Q: What is the target?

A: It is a bacterial protein containing the domain of unknown function DUF1566.

Q: Here is its sequence: MKKLLFTGLLLVASTLFAERVFVDKSTSLIWQDHQDNQELSITYYQSQEYCANLVIGKYSDFRLPTLVELQSIVDYKSYDPAIKKGFDYVSNEYYWSTTPFADDAKTVWLIHFRKGERTVKAMHYDRHIRCVQSSK

The starting binder is this nanobody: EVQLVESGGGLVQAGGSLRLSCAASGFTFSYIDLGWYRQAPGKQRVVVASIDYGGSTSYPDSVKGRFTISRDNAKNTVYLQMNSLKPEDTAVYYCAKESHDDDDSHHWGQGTQVTVSS

Co-folded model of the target and the binder:
């Protein structure tokens, strides 16, 4: 009477989180493309610190984008999310920009990537992030 | 979505201790605020510990001095140390990202059962 031992060798697949950028030659911008861009939602203030501390390979000059920069990756031919092809990690929700709302110093412009629409939100709310730097 | 998985629950005698763990995957953990919540049968889910991304903690009076939340950002894990357990601590315990403005509901995992016998 033999019991089959199901002690299979547990192959631990090394989940190397590949640090990746999306290079947008049309705007000379280099964008973060990481699971955080899909999964992480934090305040404007936390997002500024996050991007300032971000290092991907040789790229170490990341920041939150301006509204114009964030709009440059919107693709209205797409829906849910309305973003240029080539990004692996995308939420269809709101993403921070640094562009201030003129009428309230604690409010900034964002893009809602479900349809690619701009809106305004107060800085203390949790929203998604996608860090950017200039080509250099 | 943030995904967090609770473990470490069980049956314990009154006056005993348990340590709960909550493991995150798929994101950079060190930039989020976290909390432990509990739900007893027939009751609402309530917060029992909070920790912000800078490490500042908060507790309701019912558990203050007995429960300690902590985080290990290198392991993407948050802990709840529960000492001097009482039968009224019996509940399912959940960890979750704390939201500052929650236009969406929390995404709860299965939780971990804690049962304190008298």
């Amino acid at each position: 009477m033999k019991k089959l031992l199901f002690t299979g060798l547990l192959l631990v697949a090394s989940t190397l989180f590949a640090e990746r950028v999306f290079v947008d030659k049309s705007t000379s911008l280099i964008w973060q493309d990481h699971q955080d861009n899909q999964e992480l939602s934090i305040t404007y203030y936390q997002s500024q610190e996050y991007c300032a501390n971000l290092v991907i390979g040789k790229y170490s000059d990341f920041r939150l984008p301006t509204l114009v920069e964030l709009q440059s990756i919107v693709d209205y031919k797409s829906y849910d999310p309305a973003i240029k092809k080539g990004f692996d990690y995308v939420s269809n929700e709101y993403y921070w920009s640094t562009t201030p709302f003129a009428d309230d110093a604690k409010t900034v412009w964002l893009i809602h990537f479900r349809k690619g629409e701009r809106t305004v939100k107060a800085m203390h709310y949790d929203r998604h992030i996608r860090c950017v730097q200039s080509s250099k | 979505e943030v995904q967090l998985v609770e473990s470490g629950g069980g049956l314990v005698q009154a006056g005993g201790s348990l340590r709960l763990s909550c493991a995150a995957s798929g994101f950079t953990f060190s930039y989020i605020d976290l909390g432990w919540y509990r739900q007893a049968p027939g009751k609402q889910r309530v917060v029992v510990a909070s920790i912000d991304y800078g490490g500042s903690t908060s507790y309701p009076d019912s558990v203050k001095g007995r429960f300690t939340i902590s985080r290990d950002n290198a392991k993407n894990t948050v802990y709840l140390q529960m000492n001097s357990l009482k039968p009224e601590d019996t509940a399912v315990y959940y960890c979750a990202k704390e939201s500052h403005d929650d236009d969406d509901s929390h995404h709860w995992g299965q939780g971990t059962q804690v049962t304190v016998s008298s």

Where do they meet?

A: The site combines helical target residues, including Gln46, Glu49 and Tyr50, with loops around Ser41 and Asp126. The binder's CDR1 and CDR2 loops mainly cover the helical part, while CDR3 meets the target loops. Numbering runs sequentially along each chain, without an antibody scheme. All structures and shifts in binding here are predictions, not measurements.

Q: How does the binder fare with Thr28Ala + Ile32Leu + Asp104Gly?

A: Thr28 hydrogen-bonds to target Asp36 and rests against Tyr50, Ile32 meets target Ile42, and Asp104 has no lasting contact. The variant is superior by the score and becomes the reference, the design that further changes build on. The pose shifts: Ala28 lies against target Leu40, Leu32 only grazes the surface, and Gly104 stays free. Binder Phe27 settles onto target Tyr50, Asn53 and Leu54, while binder Asp101 leaves target Tyr125. The new aromatic packing may explain the gain, but no single change can be credited.

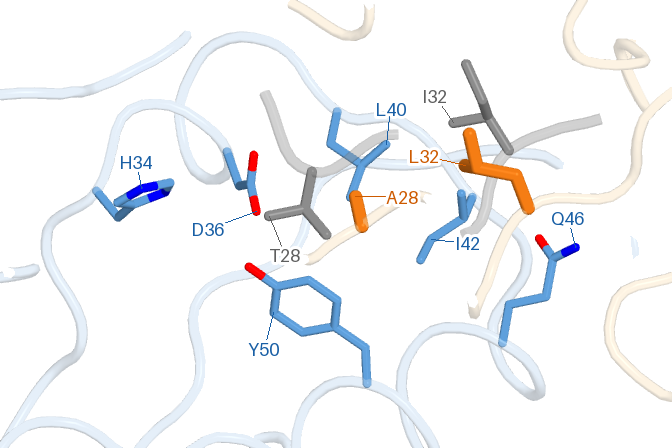
Thr28Ala + Ile32Leu, with old side chains gray, new ones orange, and target residues, including Asp36, Leu40, Ile42 and Tyr50, blue. Only one of the repeated predictions is pictured each time, with dashes for its possible hydrogen bonds; a bond that most other predictions lack is treated as absent in the text.

Q: What about Phe27Ile?

A: This removes the ring lying against target Tyr50, Asn53 and Leu54. The result is inferior by the score, so Phe27 stays. Ile27 meets target Gln35 instead, binder Ala28 moves from target Leu40 to Asp36 and Tyr50, and binder Tyr31 loses its packing with target Asn53. A smaller, branched side chain probably cannot cover the patch as a flat ring does.

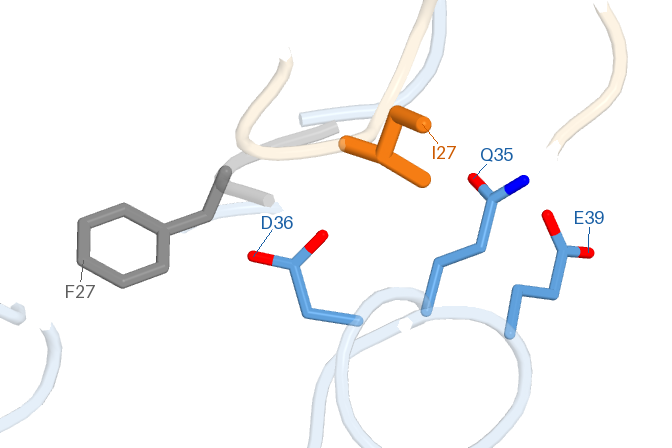
Phe27Ile near target Gln35, Asp36 and Glu39, with the old binder laid onto the new pose.

Q: What does His100Ser do?

A: His100 sits against target Thr43 and Asp126, hydrogen-bonding to the latter through both backbone and side chain. By the score, serine is far inferior to the reference and is dropped. No reliable pose emerges, so new contacts are unknown. Serine is probably too short to supply histidine's combination of packing and hydrogen bonding.

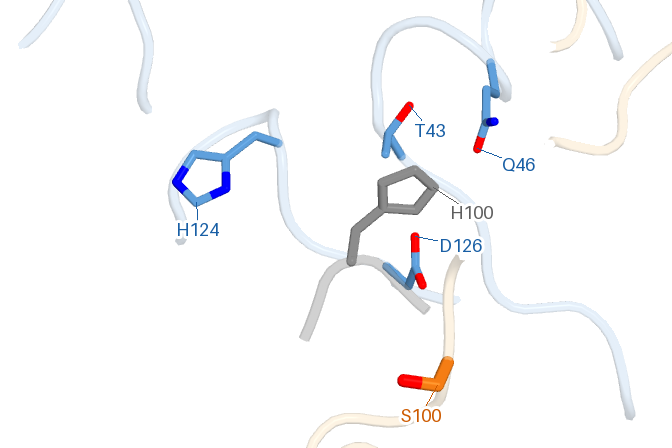
His100Ser laid onto the reference pose, near target Thr43 and Asp126.

Q: And Tyr31Arg + Leu32Arg + Asp101Ile?

A: Tyr31 lies across target Glu49, Tyr50 and Asn53, with its backbone bonded to Gln46. Leu32 skims target Leu40, Ile42 and Gln46. Asp101 forms a salt bridge with target Arg127 and hydrogen-bonds to the backbone of Asp126, despite their like charges. This variant is far inferior by the score and is discarded. Its placement is uncertain. Losing the ring, losing the salt bridge or putting charge beside nonpolar residues could each contribute.

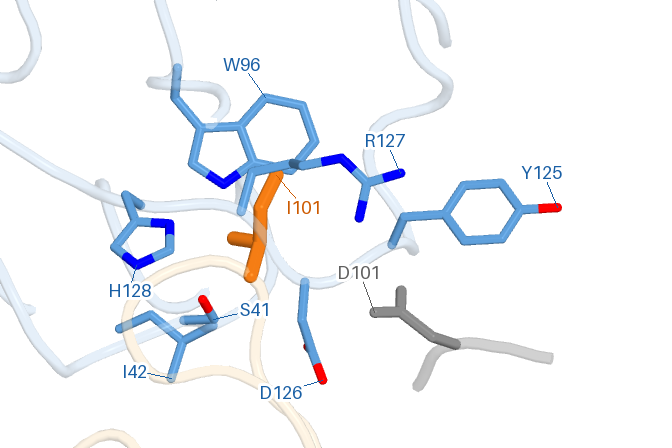
Asp101Ile laid onto the reference pose, near target Tyr125, Asp126 and Arg127.

Q: How about Ser99Arg?

A: Ser99 only brushes target Asp126. Arginine proves far inferior by the score, and the reference stands. Pairing with that aspartate might seem attractive, but no dependable arrangement is predicted. The long side chain may crowd the site or disturb CDR3.

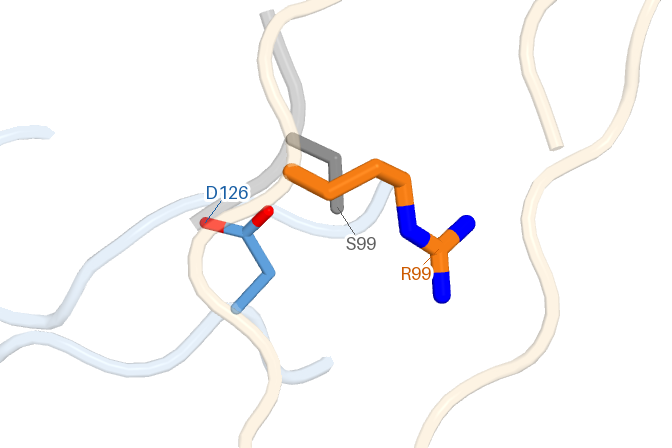
Ser99Arg beside target Asp126.

Q: What happens with Tyr53Lys + Glu98Lys + Asp101Ala?

A: Binder Tyr53 rests on target Gln46 and Glu49, Glu98 grazes target Asp126, and Asp101 engages target Asp126 and Arg127. The combination is far inferior by the score, so none of it is kept. The binder cannot be placed with confidence. Added positive charge near target Arg127 may hurt, as may the removal of the ring and salt bridge, but their effects cannot be separated.

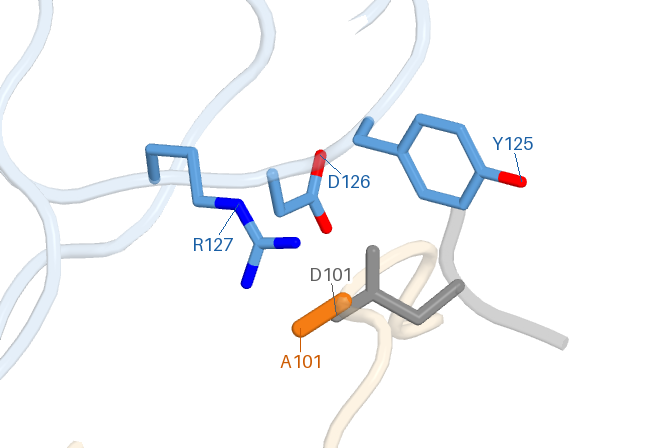
Asp101Ala with target Tyr125, Asp126 and Arg127.

Q: Where does Asp102Tyr land?

A: Asp102 makes only glancing contact with target Tyr125. The variant lands far inferior by the score, leaving aspartate in place. There is no trustworthy pose, and so light a contact does not explain so large a loss.

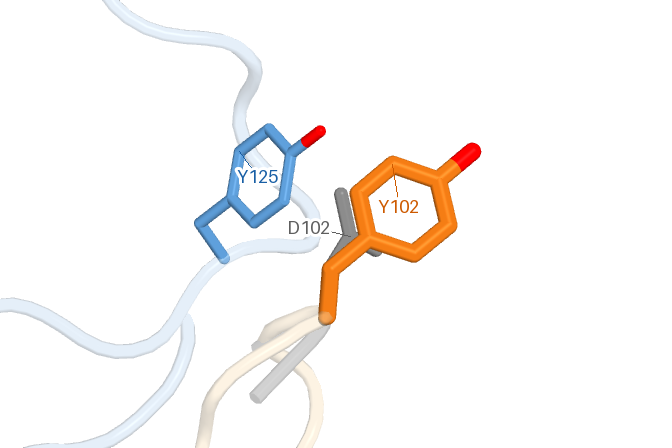
Asp102Tyr beside target Tyr125.

Q: What about Lys97Phe?

A: Lys97 forms a salt bridge with target Asp126 and donates a hydrogen bond to the backbone of Ser41. Phenylalanine is far inferior by the score and is set aside. Its contacts are unresolved, but a nonpolar ring can make neither interaction, which likely accounts for the result.

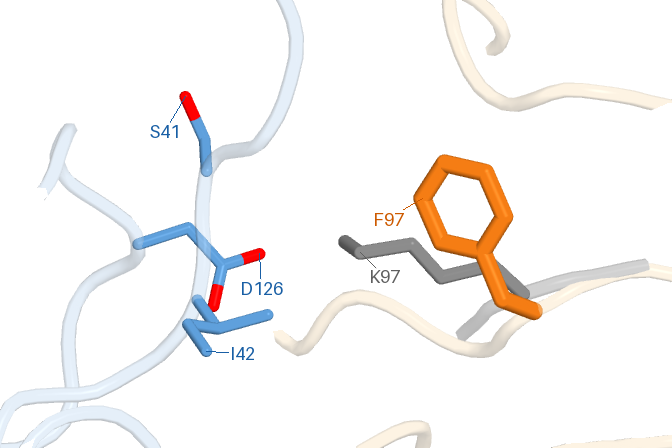
Lys97Phe laid onto the reference pose, near target Ser41, Ile42 and Asp126.

Q: How does Tyr53Val compare?

A: Binder Tyr53 leans on target Gln46 and Glu49. By the score this variant is far inferior, so tyrosine stays. No convincing pose appears. Valine presumably lacks the reach and broad face needed to lie along those helix side chains.

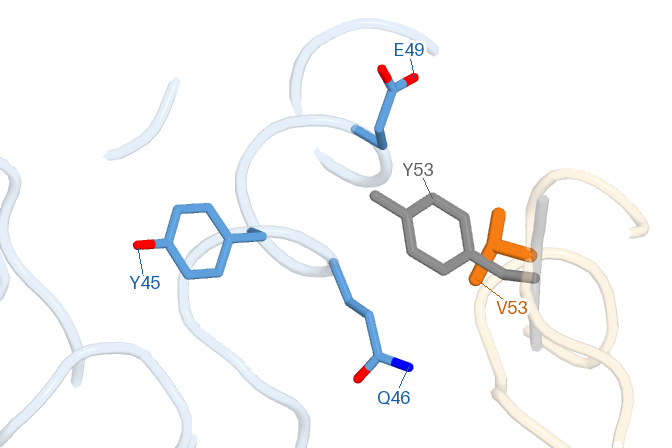
Tyr53Val with target Tyr45, Gln46 and Glu49.

Q: And Tyr31Pro?

A: Tyr31 covers target Glu49, Tyr50 and Asn53, and its backbone hydrogen-bonds to Gln46. Proline comes out far inferior by the score, and the reference holds. The binding geometry is unclear. Proline removes the aromatic surface and constrains the backbone, either of which could unseat CDR1.

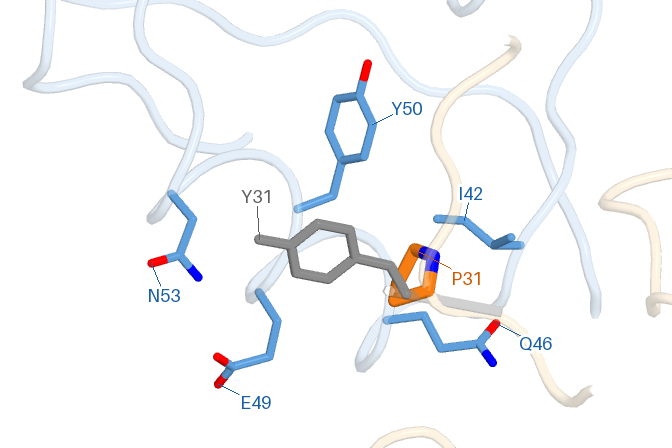
Tyr31Pro laid onto the reference pose, near target Gln46, Glu49, Tyr50 and Asn53.

Q: What comes of Asp101Pro?

A: Asp101 pairs with target Arg127 and bonds to the backbone of Asp126. Far inferior by the score, the variant is not kept. It yields no reliable placement, like those carrying isoleucine or alanine here. Losing the polar contacts is a plausible shared cause, and proline may also distort the loop.

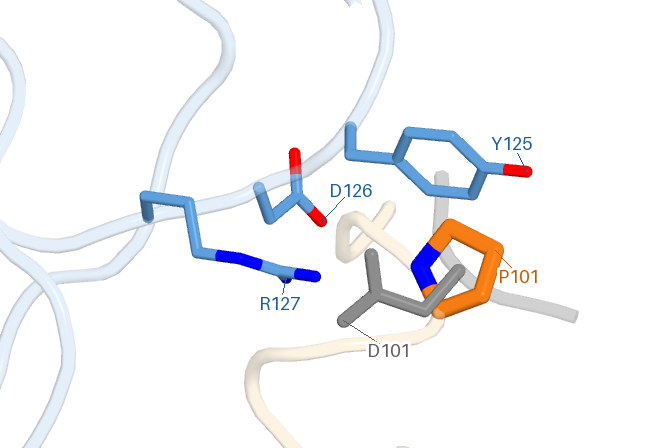
Asp101Pro laid onto the reference pose, near target Tyr125, Asp126 and Arg127.

Q: How does Ala28Tyr fare?

A: Ala28 sits against target Leu40. Tyrosine is far inferior by the score, so alanine remains. Without a dependable pose the reason is a guess, but the ring may be too bulky for this spot.

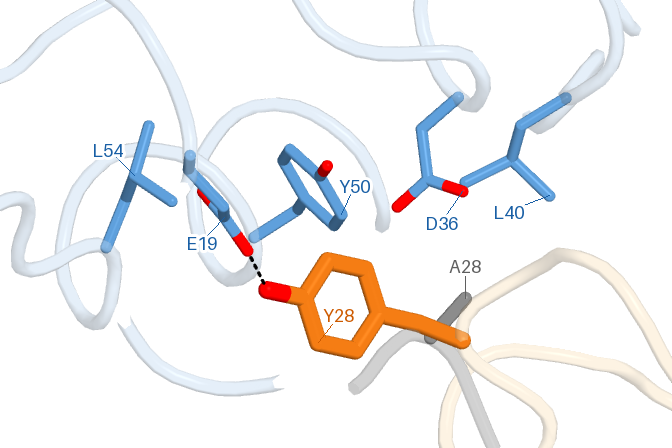
Ala28Tyr among target Asp36, Leu40, Tyr50 and Leu54.

Q: What about Ala28Thr + Asp101Asn + Asp102Glu?

A: Ala28 touches target Leu40, Asp101 engages target Asp126 and Arg127, and Asp102 brushes target Tyr125. This variant is inferior by the score, and the reference is unchanged. Thr28 regains target Asp36 and Tyr50, while binder Phe27 leaves its patch for target Asp36 and binder Leu32 closes onto target Leu40. Asn101 keeps the backbone hydrogen bond but loses the salt bridge. Glu102 packs against and hydrogen-bonds to target Tyr125. The new contacts apparently fail to offset the displaced ring and missing charge pair, though no change is isolated.

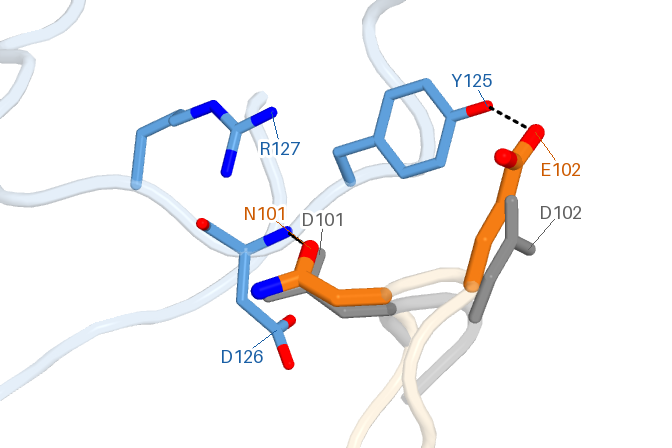
Asp101Asn + Asp102Glu with target Tyr125, Asp126 and Arg127.

Q: What does Gly54Arg do?

A: Gly54, in CDR2, has no consistent contact with the target. The variant is superior by the score and becomes the reference. Arg54 finds no steady partner either, so contacts do not explain the gain. An effect on loop shape, or distant attraction to acidic target residues, is possible.

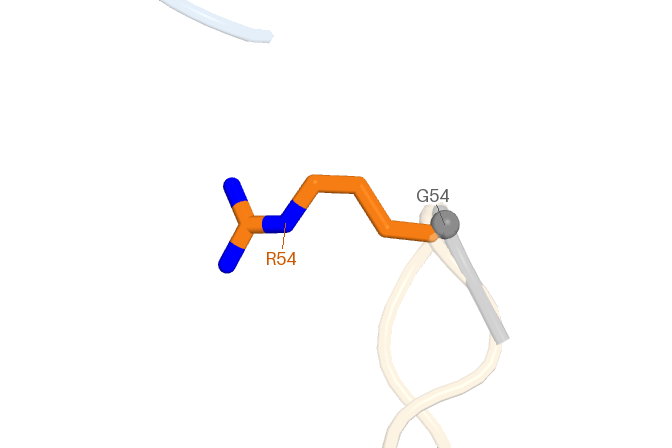
Gly54Arg, with no target residue close enough to draw.

Q: And Ser30Ala?

A: Ser30, in CDR1, makes no lasting target contact. By the score, alanine is superior to the reference carrying Arg54, and it is kept. Ala30 also lacks a steady contact, so any benefit is presumably indirect, perhaps through the conformation of CDR1.

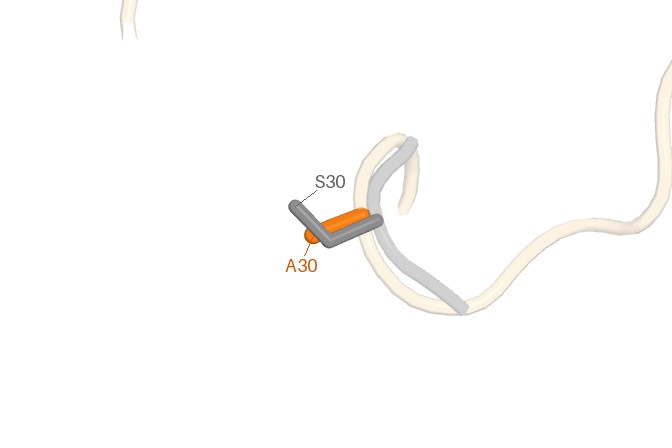
Ser30Ala, with no target residue near enough to be shown.

Q: Which design is best overall?

A: It carries Thr28Ala + Ser30Ala + Ile32Leu + Gly54Arg + Asp104Gly. It is far superior to the start by the score, although confidence in its predicted interface is only moderate.

Its sequence is: EVQLVESGGGLVQAGGSLRLSCAASGFAFAYLDLGWYRQAPGKQRVVVASIDYRGSTSYPDSVKGRFTISRDNAKNTVYLQMNSLKPEDTAVYYCAKESHDDDGSHHWGQGTQVTVSS

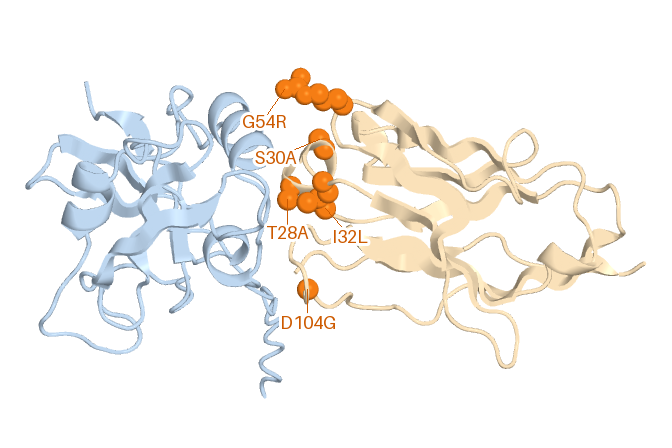
The whole final complex, with the target pale blue, the binder pale orange, and side chains that differ from the start as orange spheres.

Q: What does this target want from a binder?

A: The predictions favor aromatic rings along the target's helical surface: binder Phe27 on target Tyr50, Asn53 and Leu54, binder Tyr31 on target Glu49, Tyr50 and Asn53, and binder Tyr53 on target Gln46 and Glu49. At the target loops they favor matched polar side chains, with binder Lys97 and His100 holding target Asp126 and an acidic Asp101 facing target Arg127. Binder Glu1 and Asp33 add hydrogen bonds to target Glu39 and Gln46 respectively, though no variant tests them.

The predictions also favor alanine at binder position 30 and arginine at 54, both without steady contacts, and alanine over tyrosine at 28. They argue against replacing the interface rings with smaller side chains, removing the CDR3 salt bridges, putting proline at 31 or 101, and adding large side chains at 99 or 102, however light those contacts look.